Researcher: The target is a phage head-tail connector protein from Tissierellia: MLELLKGLLNITDTSKDTVLNHHLSKAKKSIQSYLCWSDEEFALNEAKFQTQIVDLAVYYYQNRNNAGVIQQSQGSRSQTFERGIPKEIIQSLPMPRVQIIG

The starting antibody Fv is: VH: EVQLLESGGGLVRPGGSLRLSCAASEFKISKAYMVWVRQAPGKGLEWVSAIDGESGGTYYADSVKSRFTISRDNSKNTLYLQMNSLRAEDTAVYYCARTGPYDVSSIGLWGRGTLVTVSS VL: QSVLTQPPSVSAAPGQKVAVSCSGSSSNIGRFGVSWYQQLPGTAPKLLIYDDDERSSGIPDRFSGSKSGTSATLGITGLQTGDEADYYCGTLDDDLDHIVFGGGTRLTVL

Here is the predicted structure of the unmutated complex.
Amino acid sequence: MLELLKGLLNITDTSKDTVLNHHLSKAKKSIQSYLCWSDEEFALNEAKFQTQIVDLAVYYYQNRNNAGVIQQSQGSRSQTFERGIPKEIIQSLPMPRVQIIG
Amino acid sequence: EVQLLESGGGLVRPGGSLRLSCAASEFKISKAYMVWVRQAPGKGLEWVSAIDGESGGTYYADSVKSRFTISRDNSKNTLYLQMNSLRAEDTAVYYCARTGPYDVSSIGLWGRGTLVTVSS
Amino acid sequence: QSVLTQPPSVSAAPGQKVAVSCSGSSSNIGRFGVSWYQQLPGTAPKLLIYDDDERSSGIPDRFSGSKSGTSATLGITGLQTGDEADYYCGTLDDDLDHIVFGGGTRLTVL
């Protein structure tokens, strides 16, 4: 996943590898939480969500300098999130184990 | 049980070398982000080096670059730290550790540490 | 010397509460989640808190974390003599691209 993330961000050296891996880990946790899967179930199926994980990590990385702004509504960005995940990414995920309508 | 056990510490003269080993039980180092953290006597924690288990990427603190080499042997499930050109300021307890399970910036599993003393 | 700044010591009586502070910058605490570690005398550190305020598995709820701007705080309530330890904050630093730690705070329970 790290090499895919670096490719999407056009990063060719190793100077941000730890920061990028951090955002990958956050993306995995966010998707797992949205799906309401256990740690064990998600770990066994993590590879199925590679595209979604990497895309979410791109979003987190590109917005890392806006930590205070992330807590506020963004008028010029995608305003549709579900549990902190852009709607575009959610639309490519299976339904959560517990259906949440709202 | 899931654990880490360091070995290879000891007394060495300035300019000498040591290789630390860290045996992992009940998880695969090849799937983990592994770190070395050191603590000089009476002092705080200092990040030293890391290896990404999946990519094999290696990373070093500026204070140890070119002198220390992190490596692993996946068939033995063992992490290593080769320390060359040792200095008095390298005297510390060296901890082998694994980040996570929550993220790569939190260290959830620590070994017991091994003491390295650099003294004439 | 340490990238993150902590007071050298704090103390309180059994049953009381205490706060341990950790001061950093916009390149670390202001950007990434803070972790807290307990180091009992003669032992390795143990993860208490990650991501500012999440407890690690098995950590009782009398341990709590919070963050405001570039500062973080570990709160401990219902102090016990077994809580005497060194406490370290840690986080990722965007400029260094690795984990950085505070200098540690010695908690004495009197």

Where does it sit?

Modeller: Mainly on the target's helix from Asp17 to Lys26, with loop residues Ser15, Lys16, Arg64 and Asn65 alongside. Binder residues carry HC or LC, for heavy or light chain, and are numbered sequentially along each; unmarked residues are the target's. All structures and binding effects here are predictions, not experimental findings.

Researcher: What does HC p.Asp103Ser / LC p.Phe32Tyr do? The aspartate grazes His22 and Ser25, and the phenylalanine rests on Val19 and His22.

Modeller: Computed binding goes up, and this becomes the working design. HC Ser103 hydrogen-bonds to His22, LC Tyr32 keeps the ring's contacts, and HC Val104 now reaches Thr18. Either edit could be responsible.

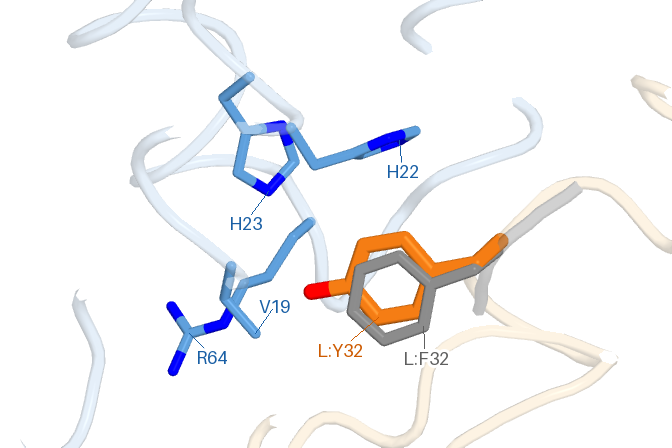
LC p.Phe32Tyr beside Val19, His22, His23 and Arg64, with the old side chain gray, the new one orange and target residues blue. The close-ups each come from a single predicted structure, whose polar contacts are dashed; the discussion ignores those that don't recur across predictions.

Researcher: And LC p.Arg31Met? That CDR-L1 arginine hydrogen-bonds to Asn65 and lies near Arg64.

Modeller: It is a better predicted binder, so the edit stays. Methionine lies against both residues. Removing repulsion between two positive charges probably outweighs the lost hydrogen bond.

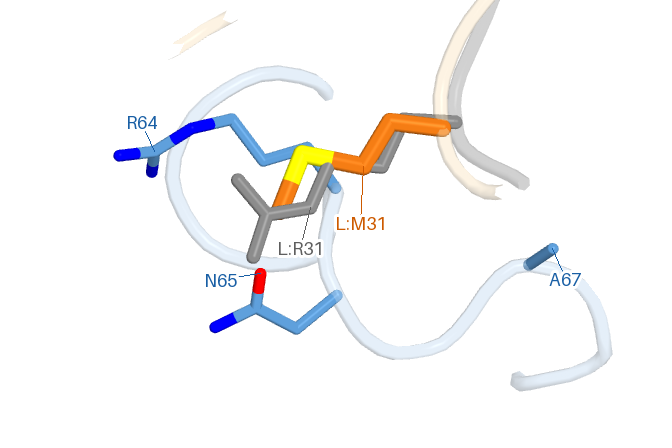
LC p.Arg31Met with Arg64, Asn65 and Ala67.

Researcher: HC Ser103, in CDR-H3, has its hydrogen bond to His22. What about HC p.Ser103Arg?

Modeller: That is computed to be unfavorable, and serine remains. Arginine only brushes His22 and Ser25, apparently too long to make the same close bond.

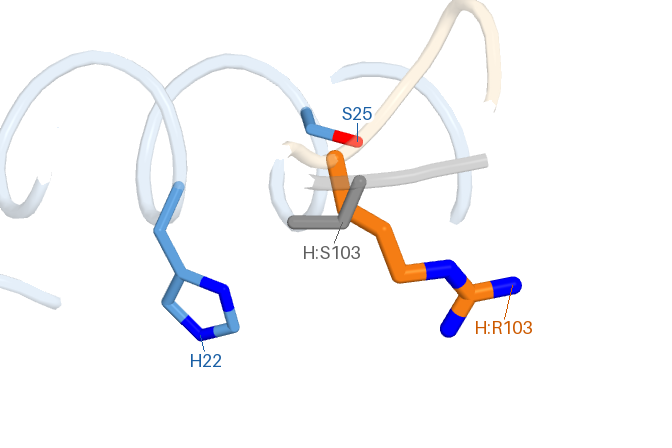
HC p.Ser103Arg with His22 and Ser25.

Researcher: Take HC p.Val104Asn / LC p.Asp95Tyr. The valine contacts Thr18, Asn21 and His22, while the aspartate hardly meets Lys16.

Modeller: The pair is predicted to be tolerated, without gain, so neither is kept. HC Asn104 adds backbone-mediated hydrogen bonds with Thr18 and His22 but stops packing against Asn21, perhaps an even trade. LC Tyr95 remains peripheral.

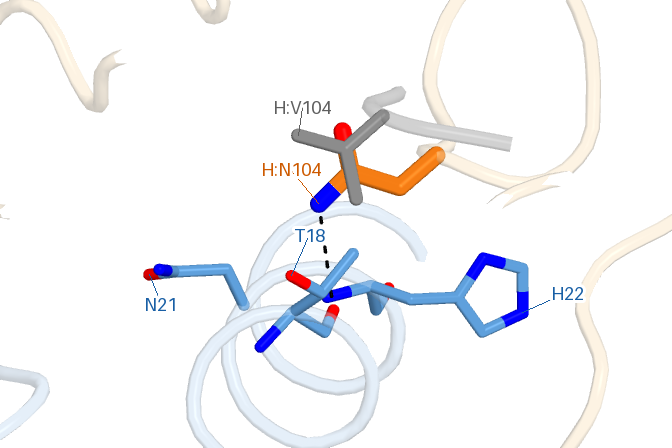
HC p.Val104Asn with Thr18, Asn21 and His22.

Researcher: LC Leu92, in CDR-L3, nestles against Val19 and His22. How does LC p.Leu92Tyr fare?

Modeller: Computed binding goes down sharply, and leucine stays. No reliable placement of the antibody emerges, so I can only suspect that the ring is too bulky here.

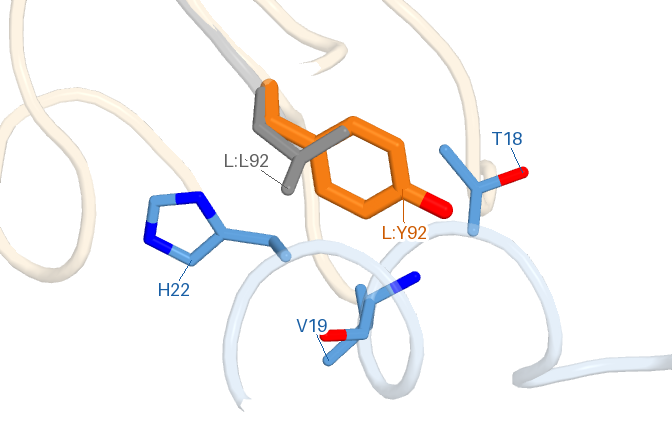
LC p.Leu92Tyr laid onto the working design's pose, with Thr18, Val19 and His22.

Researcher: LC Tyr32, in CDR-L1, covers the same two residues. What happens with LC p.Tyr32Trp?

Modeller: It is a far poorer predicted binder and is dropped. The complex is too uncertain to read contacts from, though the double ring may not fit where a single one does.

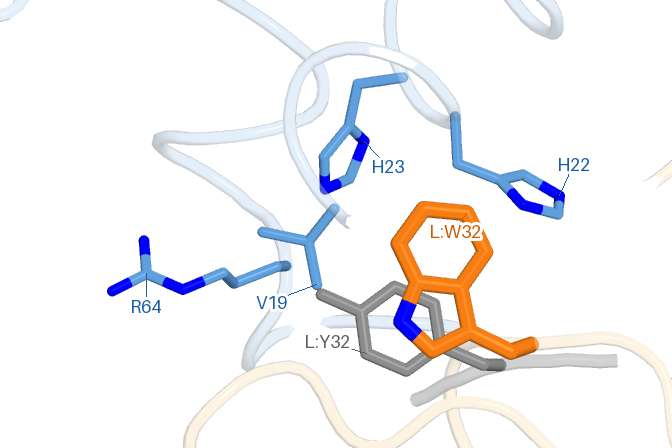
LC p.Tyr32Trp with Val19, His22, His23 and Arg64.

Researcher: And LC p.Tyr32Glu, putting an acid where the ring meets Val19 and His22?

Modeller: This is predicted to be very damaging, so tyrosine stays. Glutamate forms a salt bridge with Arg64, but the ring's packing disappears, as does the bridge from LC Asp94 to Lys16. The new charge pair seems poor compensation.

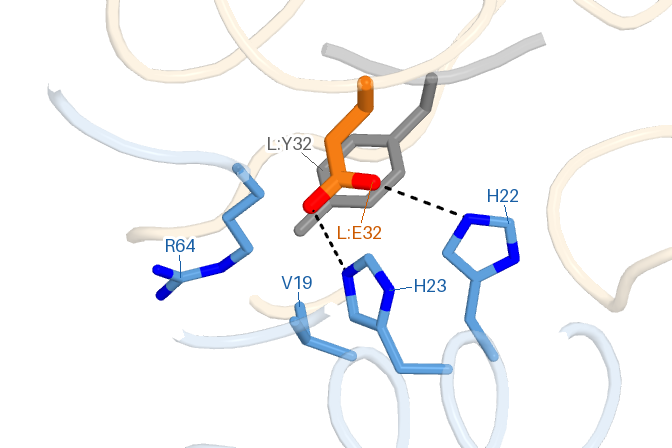
LC p.Tyr32Glu with Val19, His22, His23 and Arg64.

Researcher: In CDR-H2, HC Asp52 hydrogen-bonds to Asn21. What does HC p.Asp52Met give?

Modeller: Computed binding is about level, and the working design is unchanged. Methionine spreads over Leu2, Asp17 and Asn21, and HC Tyr33 settles against Thr18. Packing plausibly substitutes for the hydrogen bond.

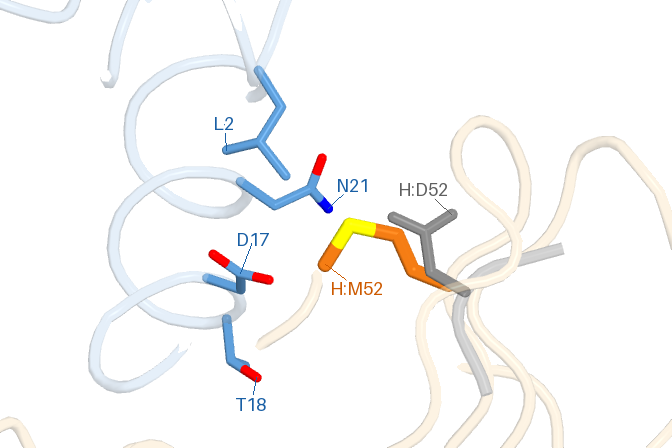
HC p.Asp52Met with Leu2, Asp17, Thr18 and Asn21.

Researcher: What about LC p.Leu92Arg, replacing the leucine on Val19 and His22?

Modeller: It is computed to be strongly unfavorable and is discarded. There is no dependable structure, but a long, charged side chain likely suits this nonpolar contact badly.

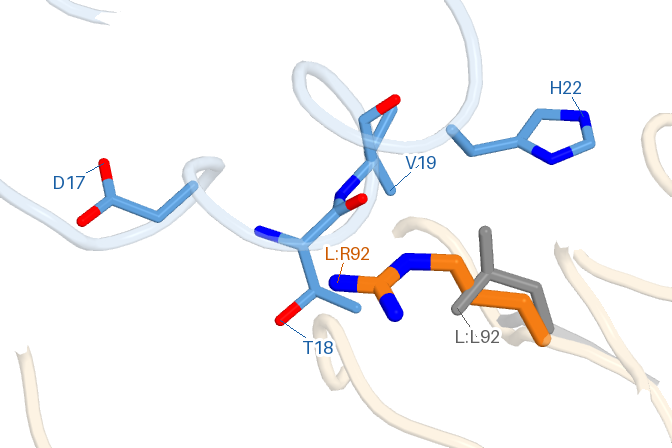
LC p.Leu92Arg laid onto the working design's pose, with Asp17, Thr18, Val19 and His22.

Researcher: HC Val104 still lies across Thr18, Asn21 and His22. How about HC p.Val104Gln?

Modeller: The edit is predicted to be advantageous and joins the working design. Glutamine keeps all three contacts, and its backbone hydrogen-bonds to His22. HC Tyr33 also packs against Thr18, and HC Tyr102 gains a hydrogen bond to Asp39. Being longer than asparagine may let glutamine add polarity without giving up packing.

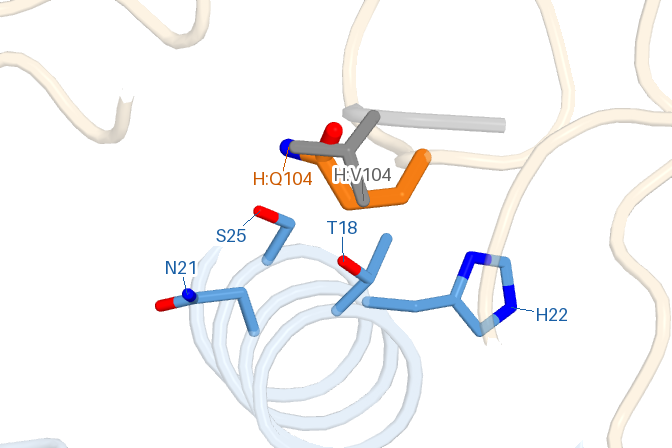
HC p.Val104Gln with Thr18, Asn21, His22 and Ser25.

Researcher: Consider LC p.Leu92Ile / LC p.Asp94Ala. The leucine touches Val19 and His22; the aspartate forms salt bridges with Lys16 and Arg64, and its backbone bonds to Lys16.

Modeller: Computed binding goes down steeply, and both are left out. Isoleucine retains only His22, alanine loses those polar links, and HC Gln104 shifts from Thr18 toward Ser25. The blame cannot be divided between the edits.

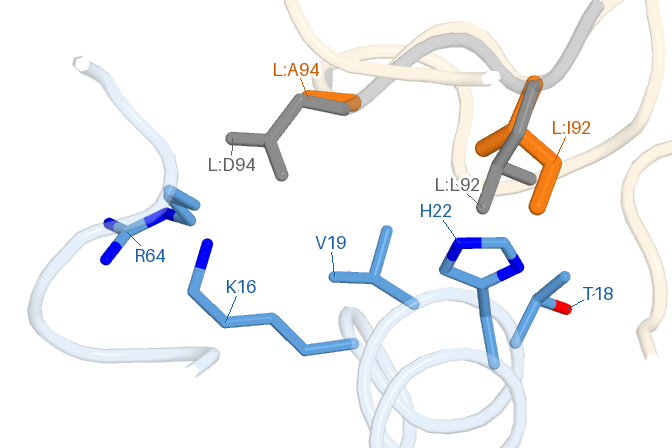
LC p.Leu92Ile / LC p.Asp94Ala with Lys16, Thr18, Val19, His22 and Arg64.

Researcher: LC Asp97 hydrogen-bonds to the backbone of Asp17, Thr18 and Val19, and to the Thr18 side chain. What does LC p.Asp97Asn do?

Modeller: It is neither a better nor a poorer predicted binder, so aspartate stays. Asparagine bonds to the backbone of Ser15, Thr18 and Val19. Backbone groups are exposed at the start of a helix, and a short polar side chain seems to serve, charged or not.

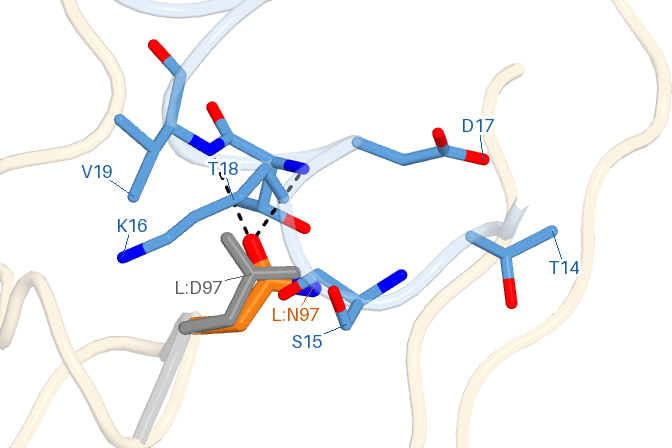
LC p.Asp97Asn with Thr14, Ser15, Lys16, Asp17, Thr18 and Val19.

Researcher: And HC p.Tyr59His / LC p.Asp94Ile? The tyrosine leans on Asp17 and hydrogen-bonds to it, while the aspartate pairs with Lys16 and Arg64.

Modeller: Together they are predicted to be highly damaging, and neither is retained. Histidine scarcely reaches Asp17. Isoleucine keeps the backbone bond and contacts Lys16, Val19 and Arg64, but cannot form salt bridges. Either loss could matter.

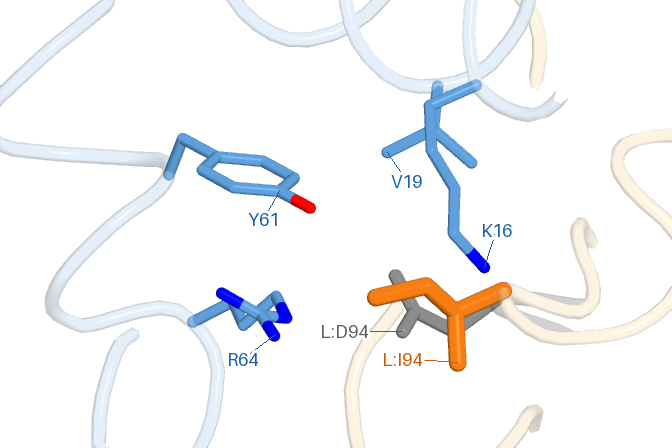
LC p.Asp94Ile with Lys16, Val19, Tyr61 and Arg64.

Researcher: What of HC p.Tyr33Trp / LC p.Leu92Asp? The CDR-H1 tyrosine packs against Thr18 and hydrogen-bonds to it, and the leucine meets Val19 and His22.

Modeller: That is a much poorer predicted binder, with no trustworthy pose, and it is set aside. Burying an acid against Val19 could be costly, but the tryptophan's share is unknown.

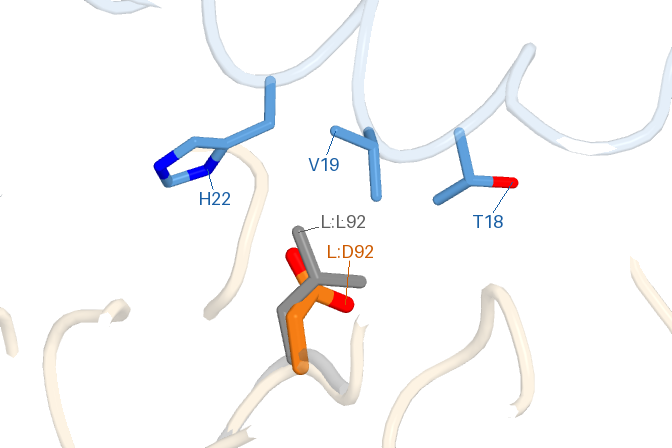
LC p.Leu92Asp laid onto the working design's pose, with Thr18, Val19 and His22.

Researcher: How does LC p.Tyr32Trp / LC p.Asp94Met fare, changing the ring over Val19 and His22 and the acid between Lys16 and Arg64?

Modeller: It is computed to be very unfavorable and is not kept. The binding arrangement is unresolved. Tryptophan alone has a similar effect, so this says little about methionine.

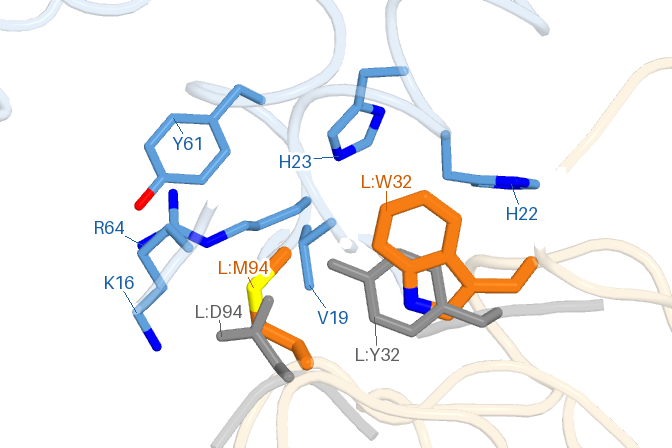
LC p.Tyr32Trp / LC p.Asp94Met with Lys16, Val19, His22, His23, Tyr61 and Arg64.

Researcher: And LC p.Tyr32Ala, shrinking that ring on Val19 and His22 to a methyl group?

Modeller: Computed binding goes down, so tyrosine remains. Alanine touches only His22, and LC Met31 picks up Val19. HC Tyr102 trades its bond to Asp39 for one to Ser25, and HC Asp52 loses Asn21. The ring may help position both chains.

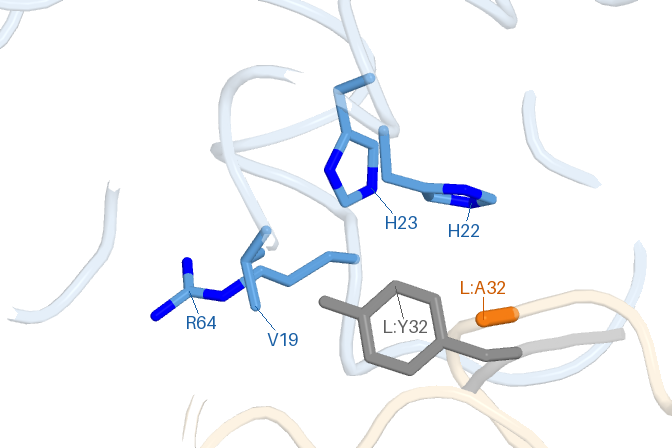
LC p.Tyr32Ala with Val19, His22, His23 and Arg64.

Researcher: Which design is best overall?

Modeller: The one carrying HC p.Asp103Ser / HC p.Val104Gln / LC p.Arg31Met / LC p.Phe32Tyr. It is a far better predicted binder than the start, with a confidently modelled interface.

Its sequence is: VH: EVQLLESGGGLVRPGGSLRLSCAASEFKISKAYMVWVRQAPGKGLEWVSAIDGESGGTYYADSVKSRFTISRDNSKNTLYLQMNSLRAEDTAVYYCARTGPYSQSSIGLWGRGTLVTVSS VL: QSVLTQPPSVSAAPGQKVAVSCSGSSSNIGMYGVSWYQQLPGTAPKLLIYDDDERSSGIPDRFSGSKSGTSATLGITGLQTGDEADYYCGTLDDDLDHIVFGGGTRLTVL

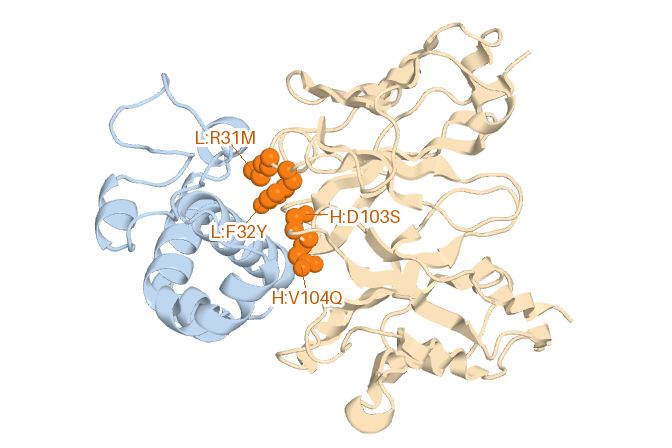
The whole final complex, target pale blue and binder pale orange, with side chains that differ from the start as orange spheres.

Researcher: What does this target want from a binder?

Modeller: The predictions favor covering Val19 and His22 with leucine at LC 92 and a single aromatic ring at LC 32. They favor glutamine at HC 104 across Thr18, Asn21 and His22, serine over arginine at HC 103, and methionine over arginine at LC 31, beside Arg64.

Around that core, LC 97 takes aspartate or asparagine against the helix backbone, and HC 52 takes aspartate or methionine. LC Asp94 pairs with Lys16 and Arg64, while HC Tyr33 and HC Tyr59 hold Thr18 and Asp17. These three look worth keeping, though none is changed alone. LC Asp51 with Lys26 and HC Tyr102 with Asp39 add contacts that no edit tests directly.

Above all, the predictions argue against extra bulk, charge or lost packing at LC 32 and LC 92.